# Nanobody substitutions against Aquimarina dihydroorotase

The target is dihydroorotase from Aquimarina, possibly a single domain of it.

Target sequence: MKKILIFALLSFFIAKGHGNTSNAQDPIEVGDILVIGKPSAQQYQHIHFPKTNFIIKKGGIPNYKSLIGERVIVTEVAQDKEGNRKITLKREDGRKFFNSISRVKINLEKALENKEVVLVR

Starting nanobody, numbered sequentially along the chain: QVQLVESGGGSAQPGGSLRLSCAVSGSTSNLLEAGWFRQAPGKQRELVARINLITGSTNYADSVKGRFTISRDNGWNTVYLQSNSLKPEDSAVYYCNVLKLPPGIPIADDYWGQGTQVTVSS

Modelled complex:
């Protein structure tokens, strides 16, 4: 599965300069695959995982770094007021995040920029 | 840049075992995952087993749980699928796969082997 989104992402990074680069044409779609990366701080800043107490209440283990390298699938794409894409993810293998919740939301642009998620080409 | 070579396929009787191997060579830094997929004629390619190369966590398709085991060597250069209690429905071409994250951009690449045939007599 190759997506033109790769060119959009590359154009985004290249266009950081003085705005001379053309924009990418292809958005992220439902069904696209991402991989969870490392948290950009002590905790994930751009993936809205459940809080520790919720995970424990559901009988799960709040081992957030256990997700590094795991594949997730886009299930919903929405846009906020500033134009940032908020997307909903589920695990590719069908398991719940932390045995507690099946779907989480992320700020796609910030999660990509900070490598909390990566695209699969 | 990453090359995958599968081996260990062949014929087996029901209840038998095969050990598939995947030699991973080339630029092998920054591998995130390795896995085995399979495709029978007329069917879609399906996940069989996956191993997270960062955490060691494994994941299996329901159809193979308890029968198949994915593992890796210490150098992360060979990935194995120990396939026990084989059934005719396990007959397929088995493909090795790795996921690599190059430095600098948040885009990972899938790499695939050419496949190895497993045939379990009915």
């Amino acid at each position: 599965m190759k997506k033109i989104l790769i060119f959009a992402l590359l154009s985004f990074f290249i266009a950081k300069g003085h705005g001379n680069t053309s924009n990418a044409q292809d958005p992220i779609e439902v069904g696209d695959i991402l991989v969870i990366g490392k948290p950009s701080a002590q905790q994930y800043q751009h993936i809205h995982f459940p809080k520790t107490n919720f995970i424990i209440k559901k009988g799960g283990i709040p081992n957030y770094k256990s997700l590094i390298g795991e594949r997730v699938i886009v299930t919903e794409v929405a846009q906020d007021k500033e134009g940032n894409r908020k997307i909903t993810l589920k695990r590719e293998d069908g398991r719940k995040f932390f045995n507690s919740i099946s779907r989480v939301k992320i700020n796609l642009e910030k999660a990509l920029e900070n490598k909390e998620v990566v695209l699969v080409r | 840049q990453v090359q995958l070579v599968e081996s260990g396929g062949g014929s087996a009787q029901p209840g038998g075992s095969l050990r598939l191997s995947c030699a991973v060579s080339g630029s092998t830094s920054n591998l995130l995952e390795a896995g085995w997929f399979r495709q029978a004629p007329g069917k879609q390619r399906e996940l069989v087993a996956r191993i997270n190369l960062i955490t060691g966590s494994t994941n299996y398709a329901d159809s193979v749980k308890g029968r198949f085991t994915i593992s890796r060597d210490n150098g992360w250069n060979t990935v194995y699928l120990q396939s026990n209690s084989l059934k005719p429905e396990d007959s397929a071409v088995y493909y090795c796969n790795v996921l690599k994250l190059p430095p600098g951009i948040p885009i990972a690449d899938d790499y695939w082997g050419q496949g190895t045939q497993v045939t379990v007599s009915s």

All structures and binding effects here come from computation, and none has been measured.

## 1. Positions 54 and 99

The nanobody's Ile54 (CDR2) packs against the target's Ile68, and its Leu99 (CDR3) against Val120. What happens on changing isoleucine 54 to tyrosine and leucine 99 to arginine?

The variant is predicted to bind worse than the starting design, which remains the current lead. No reliable pose emerges. Both nonpolar contacts may suffer from larger, more polar side chains, but their effects cannot be separated.

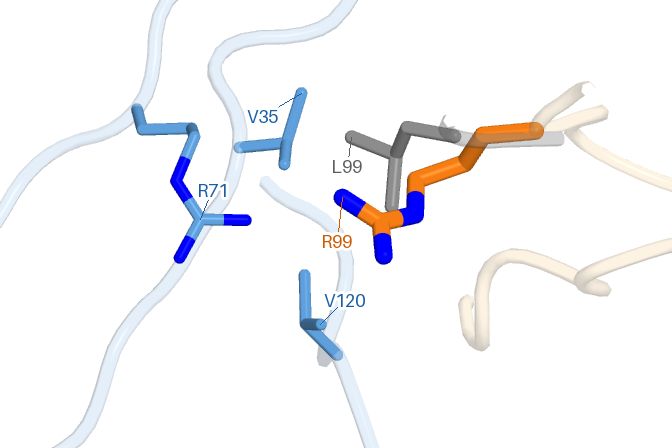
Leucine 99 to arginine near the target's Val35, Arg71 and Val120, with the old side chain gray, the new one orange and target residues blue. Each close-up shows one of several predicted models, with close polar atoms joined by dashes; a bond that most other predictions lack is treated as absent in the text.

## 2. Position 106

In CDR3, Pro106 rests on the target's Leu112 and Val118 and makes a backbone hydrogen bond with Leu119. How does proline 106 to histidine fare?

Predicted affinity rises, and this variant becomes the current lead. His106 keeps the backbone bond, packs against the target's Leu112 and Leu119, and hydrogen-bonds to Asp26. Its ring probably suits a spot where nonpolar surface borders an acidic group.

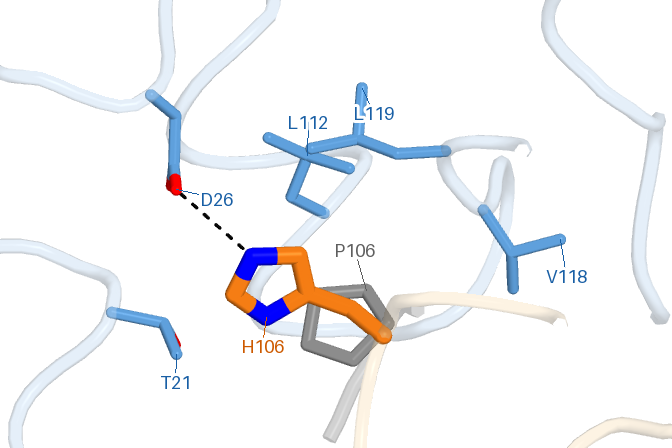
Proline 106 to histidine near the target's Asp26, Leu112 and Leu119, with the old binder laid onto the new pose.

## 3. Position 106

His106 now touches the target's Asp26, Leu112 and Leu119. What does histidine 106 to isoleucine do?

It comes out far behind in the prediction, with no dependable pose, so histidine stays. Isoleucine cannot hydrogen-bond to the target's Asp26, but neither could proline, so its branched shape may also fit poorly.

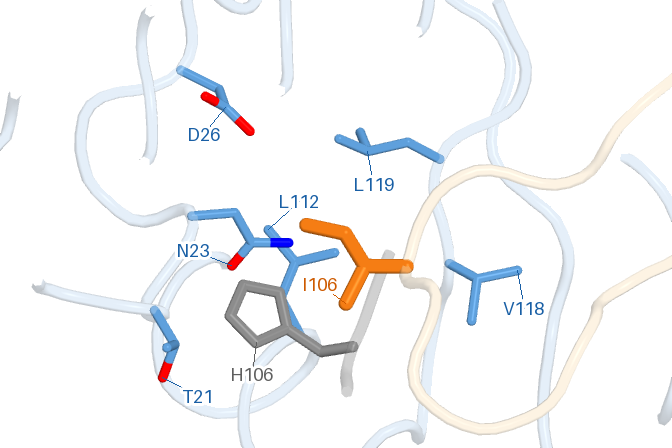
Histidine 106 to isoleucine beside the target's Asp26, Leu112 and Leu119.

## 4. Position 104

Gly104 in CDR3 only grazes the target's Lys115. What is the effect of glycine 104 to arginine?

The substitution is expected to hurt and is dropped. Arg104 finds no lasting partner, and three nanobody contacts disappear: Leu99 with the target's Val120, His106's packing on Leu119, and Ala108's backbone bond to Arg121. The loop may need glycine's flexibility, and a positive charge near lysine could be unfavorable.

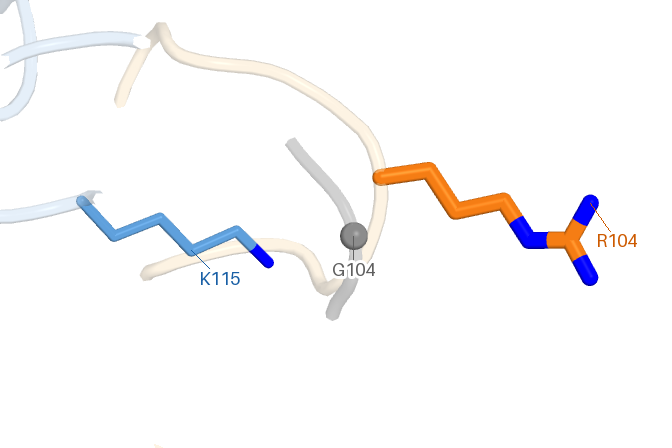
Glycine 104 to arginine near the target's Lys115.

## 5. Positions 101 and 108

In CDR3, Leu101 leans on the target's Val118, while Ala108 forms backbone hydrogen bonds with Leu119 and Arg121. How do leucine 101 to histidine and alanine 108 to isoleucine perform together?

Predicted affinity falls sharply, and neither is kept. The model cannot place this variant with confidence. Histidine may be too polar for the target's valine, or isoleucine may crowd the paired backbones.

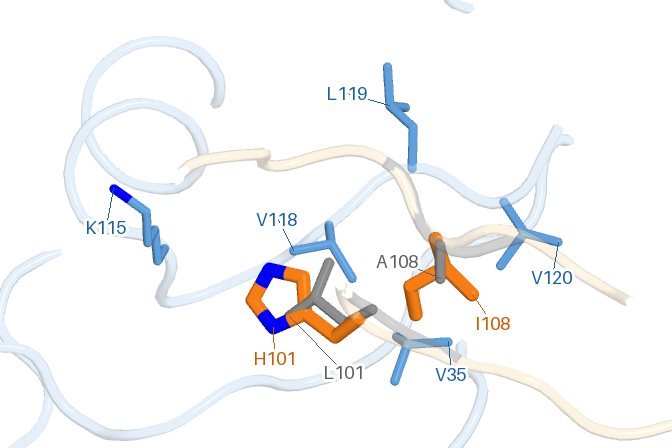
Leucine 101 to histidine and alanine 108 to isoleucine near the target's Val118, Leu119 and Val120.

## 6. Position 55

Thr55 in CDR2 sits against the target's Ser66. Where does threonine 55 to isoleucine leave the design?

The variant comes out ahead in the prediction and takes over as the current lead. Ile55 packs on the target's Ser66 and Glu70. Nearby, the nanobody gains hydrogen bonds from Asn52 to the target's Gly69 backbone and from Ser57 to Glu70. The larger nonpolar side chain, still branched like threonine, may seat the loop more snugly.

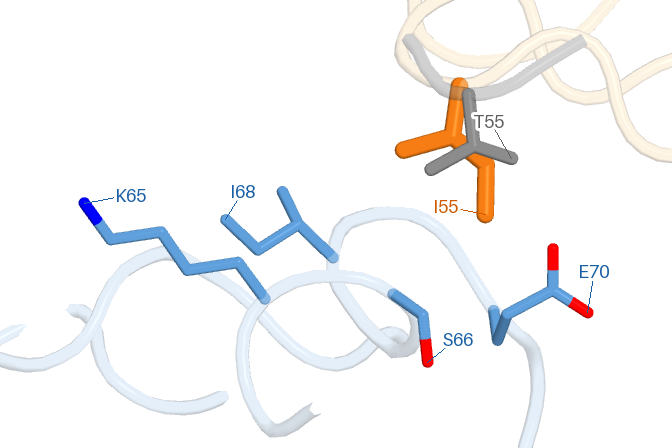
Threonine 55 to isoleucine among the target's Lys65, Ser66, Ile68 and Glu70.

## 7. Positions 55 and 106

The nanobody's Ile55 contacts the target's Ser66 and Glu70, and its His106 contacts Asp26, Leu112 and Leu119. What follows from isoleucine 55 to arginine with histidine 106 to proline?

This variant is predicted to bind much worse, lacks a trustworthy pose and is set aside. Proline gives up the side-chain bond to the target's Asp26, yet the starting design docked with it, so Arg55 plausibly contributes to the loss.

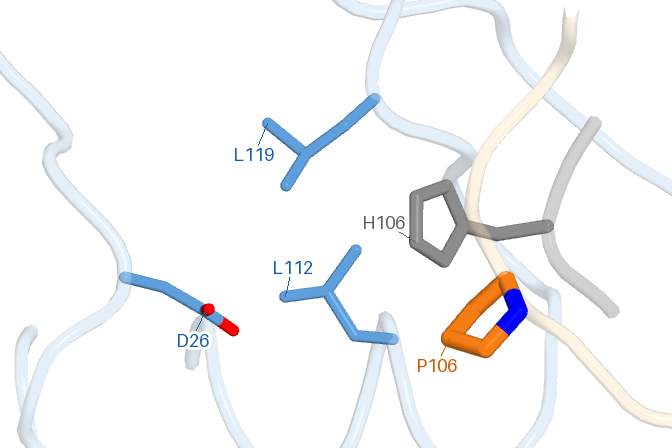
Histidine 106 to proline near the target's Asp26, Leu112 and Leu119.

## 8. Position 57

Ser57 in CDR2 hydrogen-bonds to the target's Glu70. How does serine 57 to arginine compare?

The substitution is expected to help and joins the current lead. Arg57 packs against the target's Glu70 and Arg95 and forms salt bridges with Glu70 and Asp93. Reaching two acidic groups apparently outweighs repulsion from the target's nearby Arg91 and Arg95.

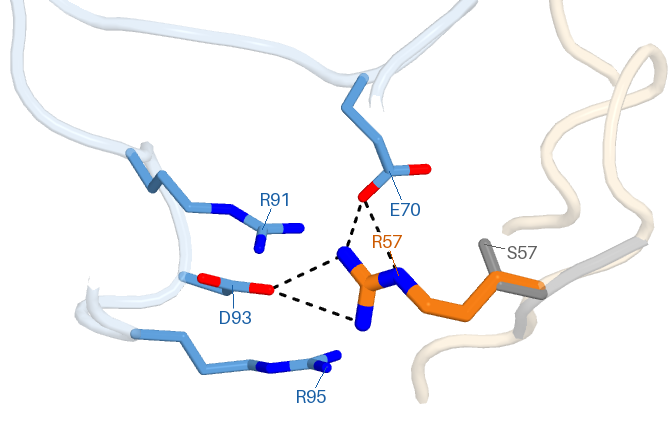
Serine 57 to arginine near the target's Glu70, Arg91, Asp93 and Arg95, with the old binder laid onto the new pose.

## 9. Position 108

The nanobody's Ala108 binds the target's Leu119 and Arg121 through its backbone. What results from alanine 108 to glycine?

Predicted affinity falls steeply, no convincing pose is found, and alanine is retained. Glycine could make the same bonds, so the contacts alone do not explain this. Its extra flexibility may loosen the strand-like pairing.

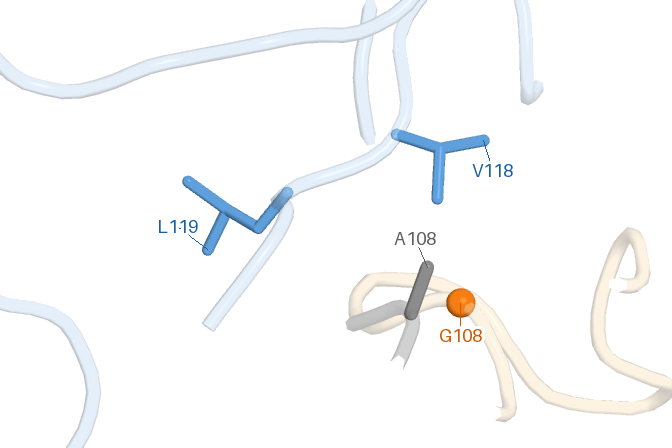
Alanine 108 to glycine beside the target's Val118 and Leu119.

## 10. Positions 33 and 105

Glu33 in CDR1 packs on the target's Arg71 and forms a salt bridge with it, while Ile105 in CDR3 has no consistent contact. What do glutamate 33 to aspartate and isoleucine 105 to threonine achieve?

The variant is predicted to bind better, and both substitutions enter the current lead. Asp33 keeps the salt bridge without the packing, and Thr105 just brushes the target's Lys115. A shorter acid or a less hydrophobic loop might help, but the contacts reveal little and neither can be credited alone.

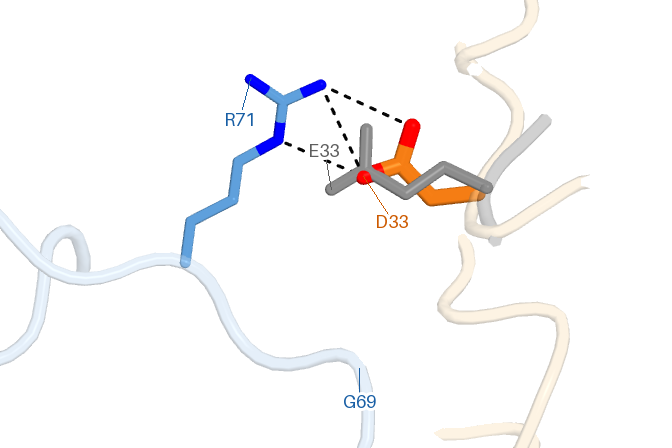
Glutamate 33 to aspartate near the target's Gly69 and Arg71.

## 11. Position 50

Arg50 in CDR2 forms a salt bridge with the target's Glu92 and lies against Arg71 despite their like charges. What comes of arginine 50 to tyrosine?

It is expected to hurt badly, so arginine remains. The pose becomes uncertain. Tyrosine removes the repulsion but also the salt bridge, which seems to matter more.

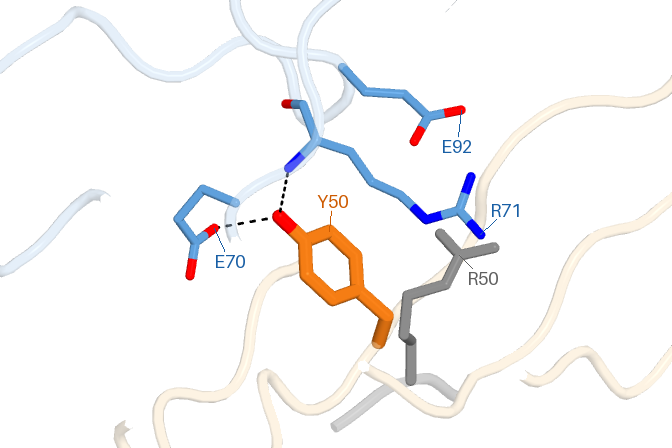
Arginine 50 to tyrosine near the target's Glu70, Arg71 and Glu92.

## 12. Positions 55 and 101

The nanobody's Ile55 packs on the target's Ser66 and Glu70, and its Leu101 on Val118. How does isoleucine 55 to arginine do alongside leucine 101 to methionine?

The pair comes out well behind in the prediction and is discarded. Met101 still packs on the target's Val118, but Arg55 merely skims Lys65, Ser66 and Ile68, and the nanobody's His106 stops packing on Leu119. Arginine is the likelier cause, given its lost packing and the lysine nearby, though it is never tested alone.

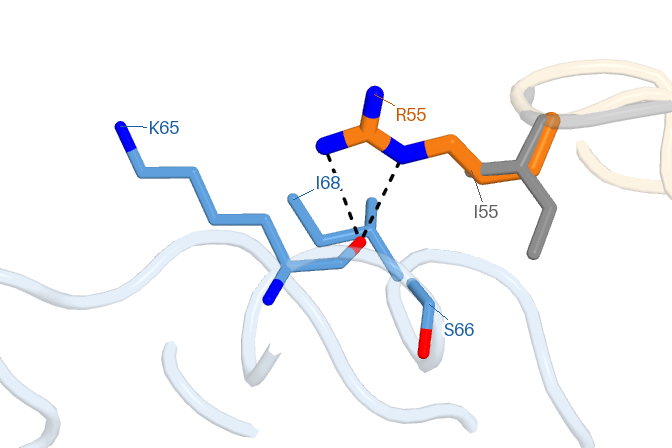
Isoleucine 55 to arginine near the target's Lys65, Ser66 and Ile68, with the old binder laid onto the new pose.

## 13. Positions 59 and 108

Asn59 in CDR2 makes only faint contact with the target's Asp93, while the nanobody's Ala108 pairs with the backbone of Leu119 and Arg121. What about asparagine 59 to glutamine plus alanine 108 to serine?

Predicted affinity falls a long way, leaving the current lead unchanged. No reliable pose emerges. Position 108's sensitivity makes serine a suspect, but glutamine may also contribute.

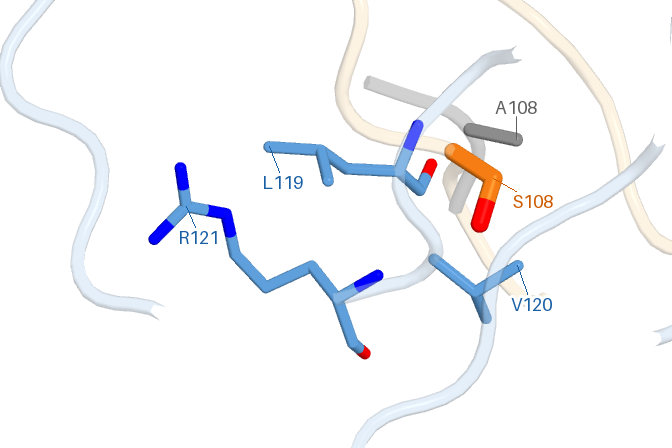
Alanine 108 to serine near the target's Leu119, Val120 and Arg121, with the variant laid onto the earlier pose.

## 14. Position 50

The nanobody's Arg50 touches the target's Arg71 and pairs with Glu92. How does a smaller residue fare, with arginine 50 to threonine?

The variant is predicted to bind far worse and is not kept. It too has no dependable pose. Large and small neutral replacements both lose, suggesting that arginine's charge and reach toward the target's Glu92 are important.

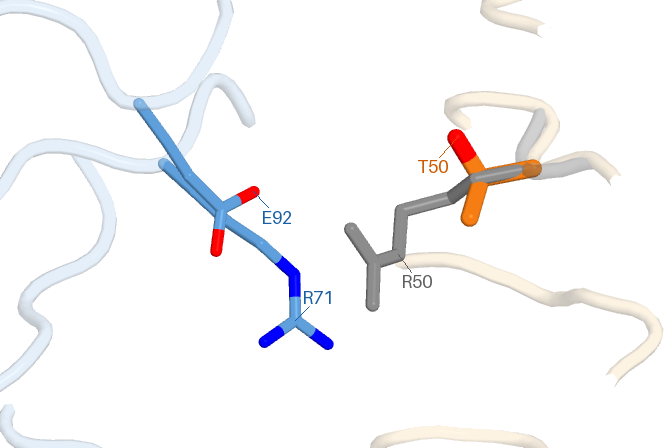
Arginine 50 to threonine near the target's Arg71 and Glu92, with the variant laid onto the earlier pose.

## 15. Position 33

The nanobody's Asp33 forms a salt bridge with the target's Arg71. What is the effect of aspartate 33 to glutamine?

Predicted affinity is about the same, and the current lead keeps aspartate. Gln33 packs on the target's Arg71 and hydrogen-bonds to it and to the Gly69 backbone, while the nanobody's Leu32 loses its contact with Val35. The new interactions seem to offset the losses, so a charge here appears optional.

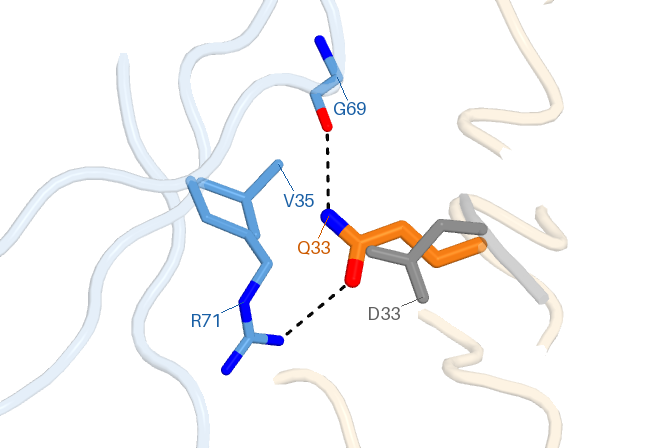
Aspartate 33 to glutamine near the target's Val35, Gly69 and Arg71.

## 16. Positions 108 and 109

In CDR3, Ala108 bonds to the backbone of the target's Leu119 and Arg121, and Asp109 now hardly touches Arg121. What happens with alanine 108 to serine and aspartate 109 to glutamate?

Together they are expected to hurt greatly, and both are dropped. Ser108 keeps the backbone bond to the target's Leu119 and adds another hydrogen bond there, but loses Arg121. Glu109 has no stable partner, and the nanobody's Arg57 loses its salt bridge with the target's Asp93. Serine's hydroxyl may distort the pairing, although glutamate could share the responsibility.

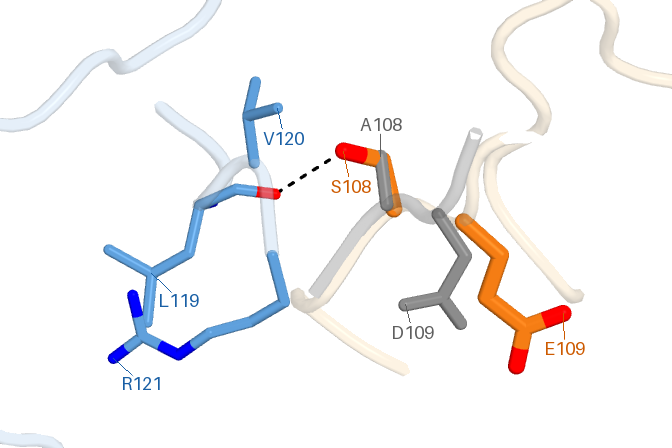
Alanine 108 to serine and aspartate 109 to glutamate near the target's Leu119, Val120 and Arg121.

## 17. Positions 33 and 57

The nanobody's Asp33 forms a salt bridge with the target's Arg71, and its Arg57 does so with Glu70 and Asp93. How do aspartate 33 to asparagine and arginine 57 to tyrosine perform?

The variant comes out far behind in the prediction, cannot be placed confidently and is set aside. All three salt bridges become impossible. Since position 33 tolerates neutral glutamine, losing Arg57 may matter more, though the shorter asparagine might not reach glutamine's partners.

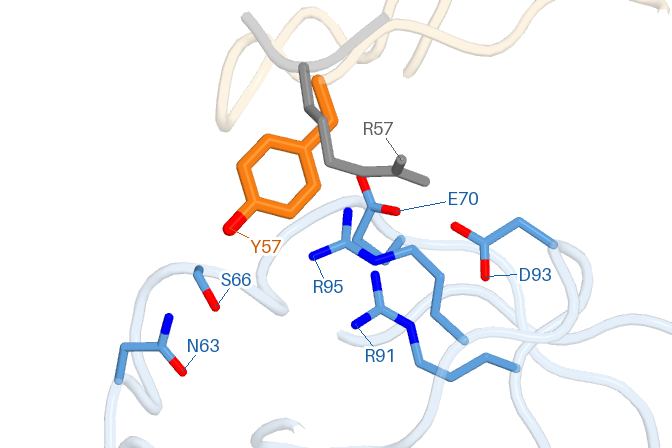
Arginine 57 to tyrosine near the target's Glu70, Arg91, Asp93 and Arg95, with the variant laid onto the earlier pose.

## What the predictions favor

The best design is variant 10, carrying Asp33, Ile55, Arg57, Thr105 and His106. It is predicted to bind far better than the starting nanobody, with a confidently modelled interface.

Its sequence: QVQLVESGGGSAQPGGSLRLSCAVSGSTSNLLDAGWFRQAPGKQRELVARINLIIGRTNYADSVKGRFTISRDNGWNTVYLQSNSLKPEDSAVYYCNVLKLPPGTHIADDYWGQGTQVTVSS

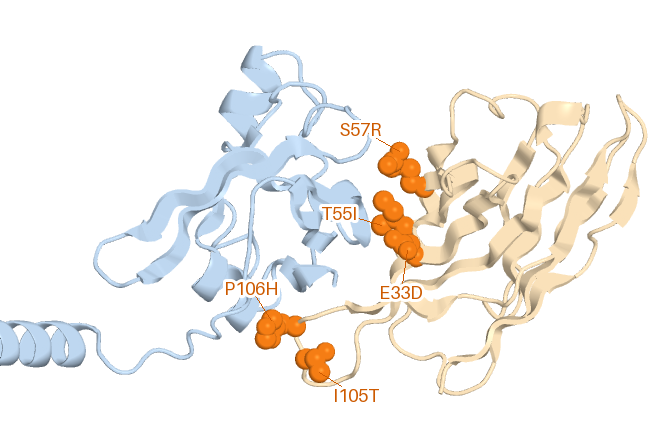
The final complex, with the target pale blue, the nanobody pale orange and side chains that differ from the start as orange spheres.

On the target's charged patch, the predictions favor nanobody arginines at 50 and 57, reaching the target's Glu92, Glu70 and Asp93. Position 33 can meet the target's Arg71 with an acid or glutamine. The nanobody's Asn52 hydrogen-bonds to the target's Ile68, Gly69 and Glu70, while isoleucines at 54 and 55 cover Ile68 and Ser66.

Along the target's C-terminal strand, the models favor CDR3 backbone pairing with Leu119 and Arg121, supported by nonpolar packing from the nanobody's Leu99, Leu101 and Ile107. Position 106 does best with histidine, which combines packing with a bond to the target's Asp26, and every variant replacing Ala108 comes out far behind.

The predictions argue against neutral residues at nanobody position 50, arginine at 104, isoleucine at 106 and glycine at 108. Arginine at 55 and serine or isoleucine at 108 also look unfavorable, though they appear only in paired substitutions.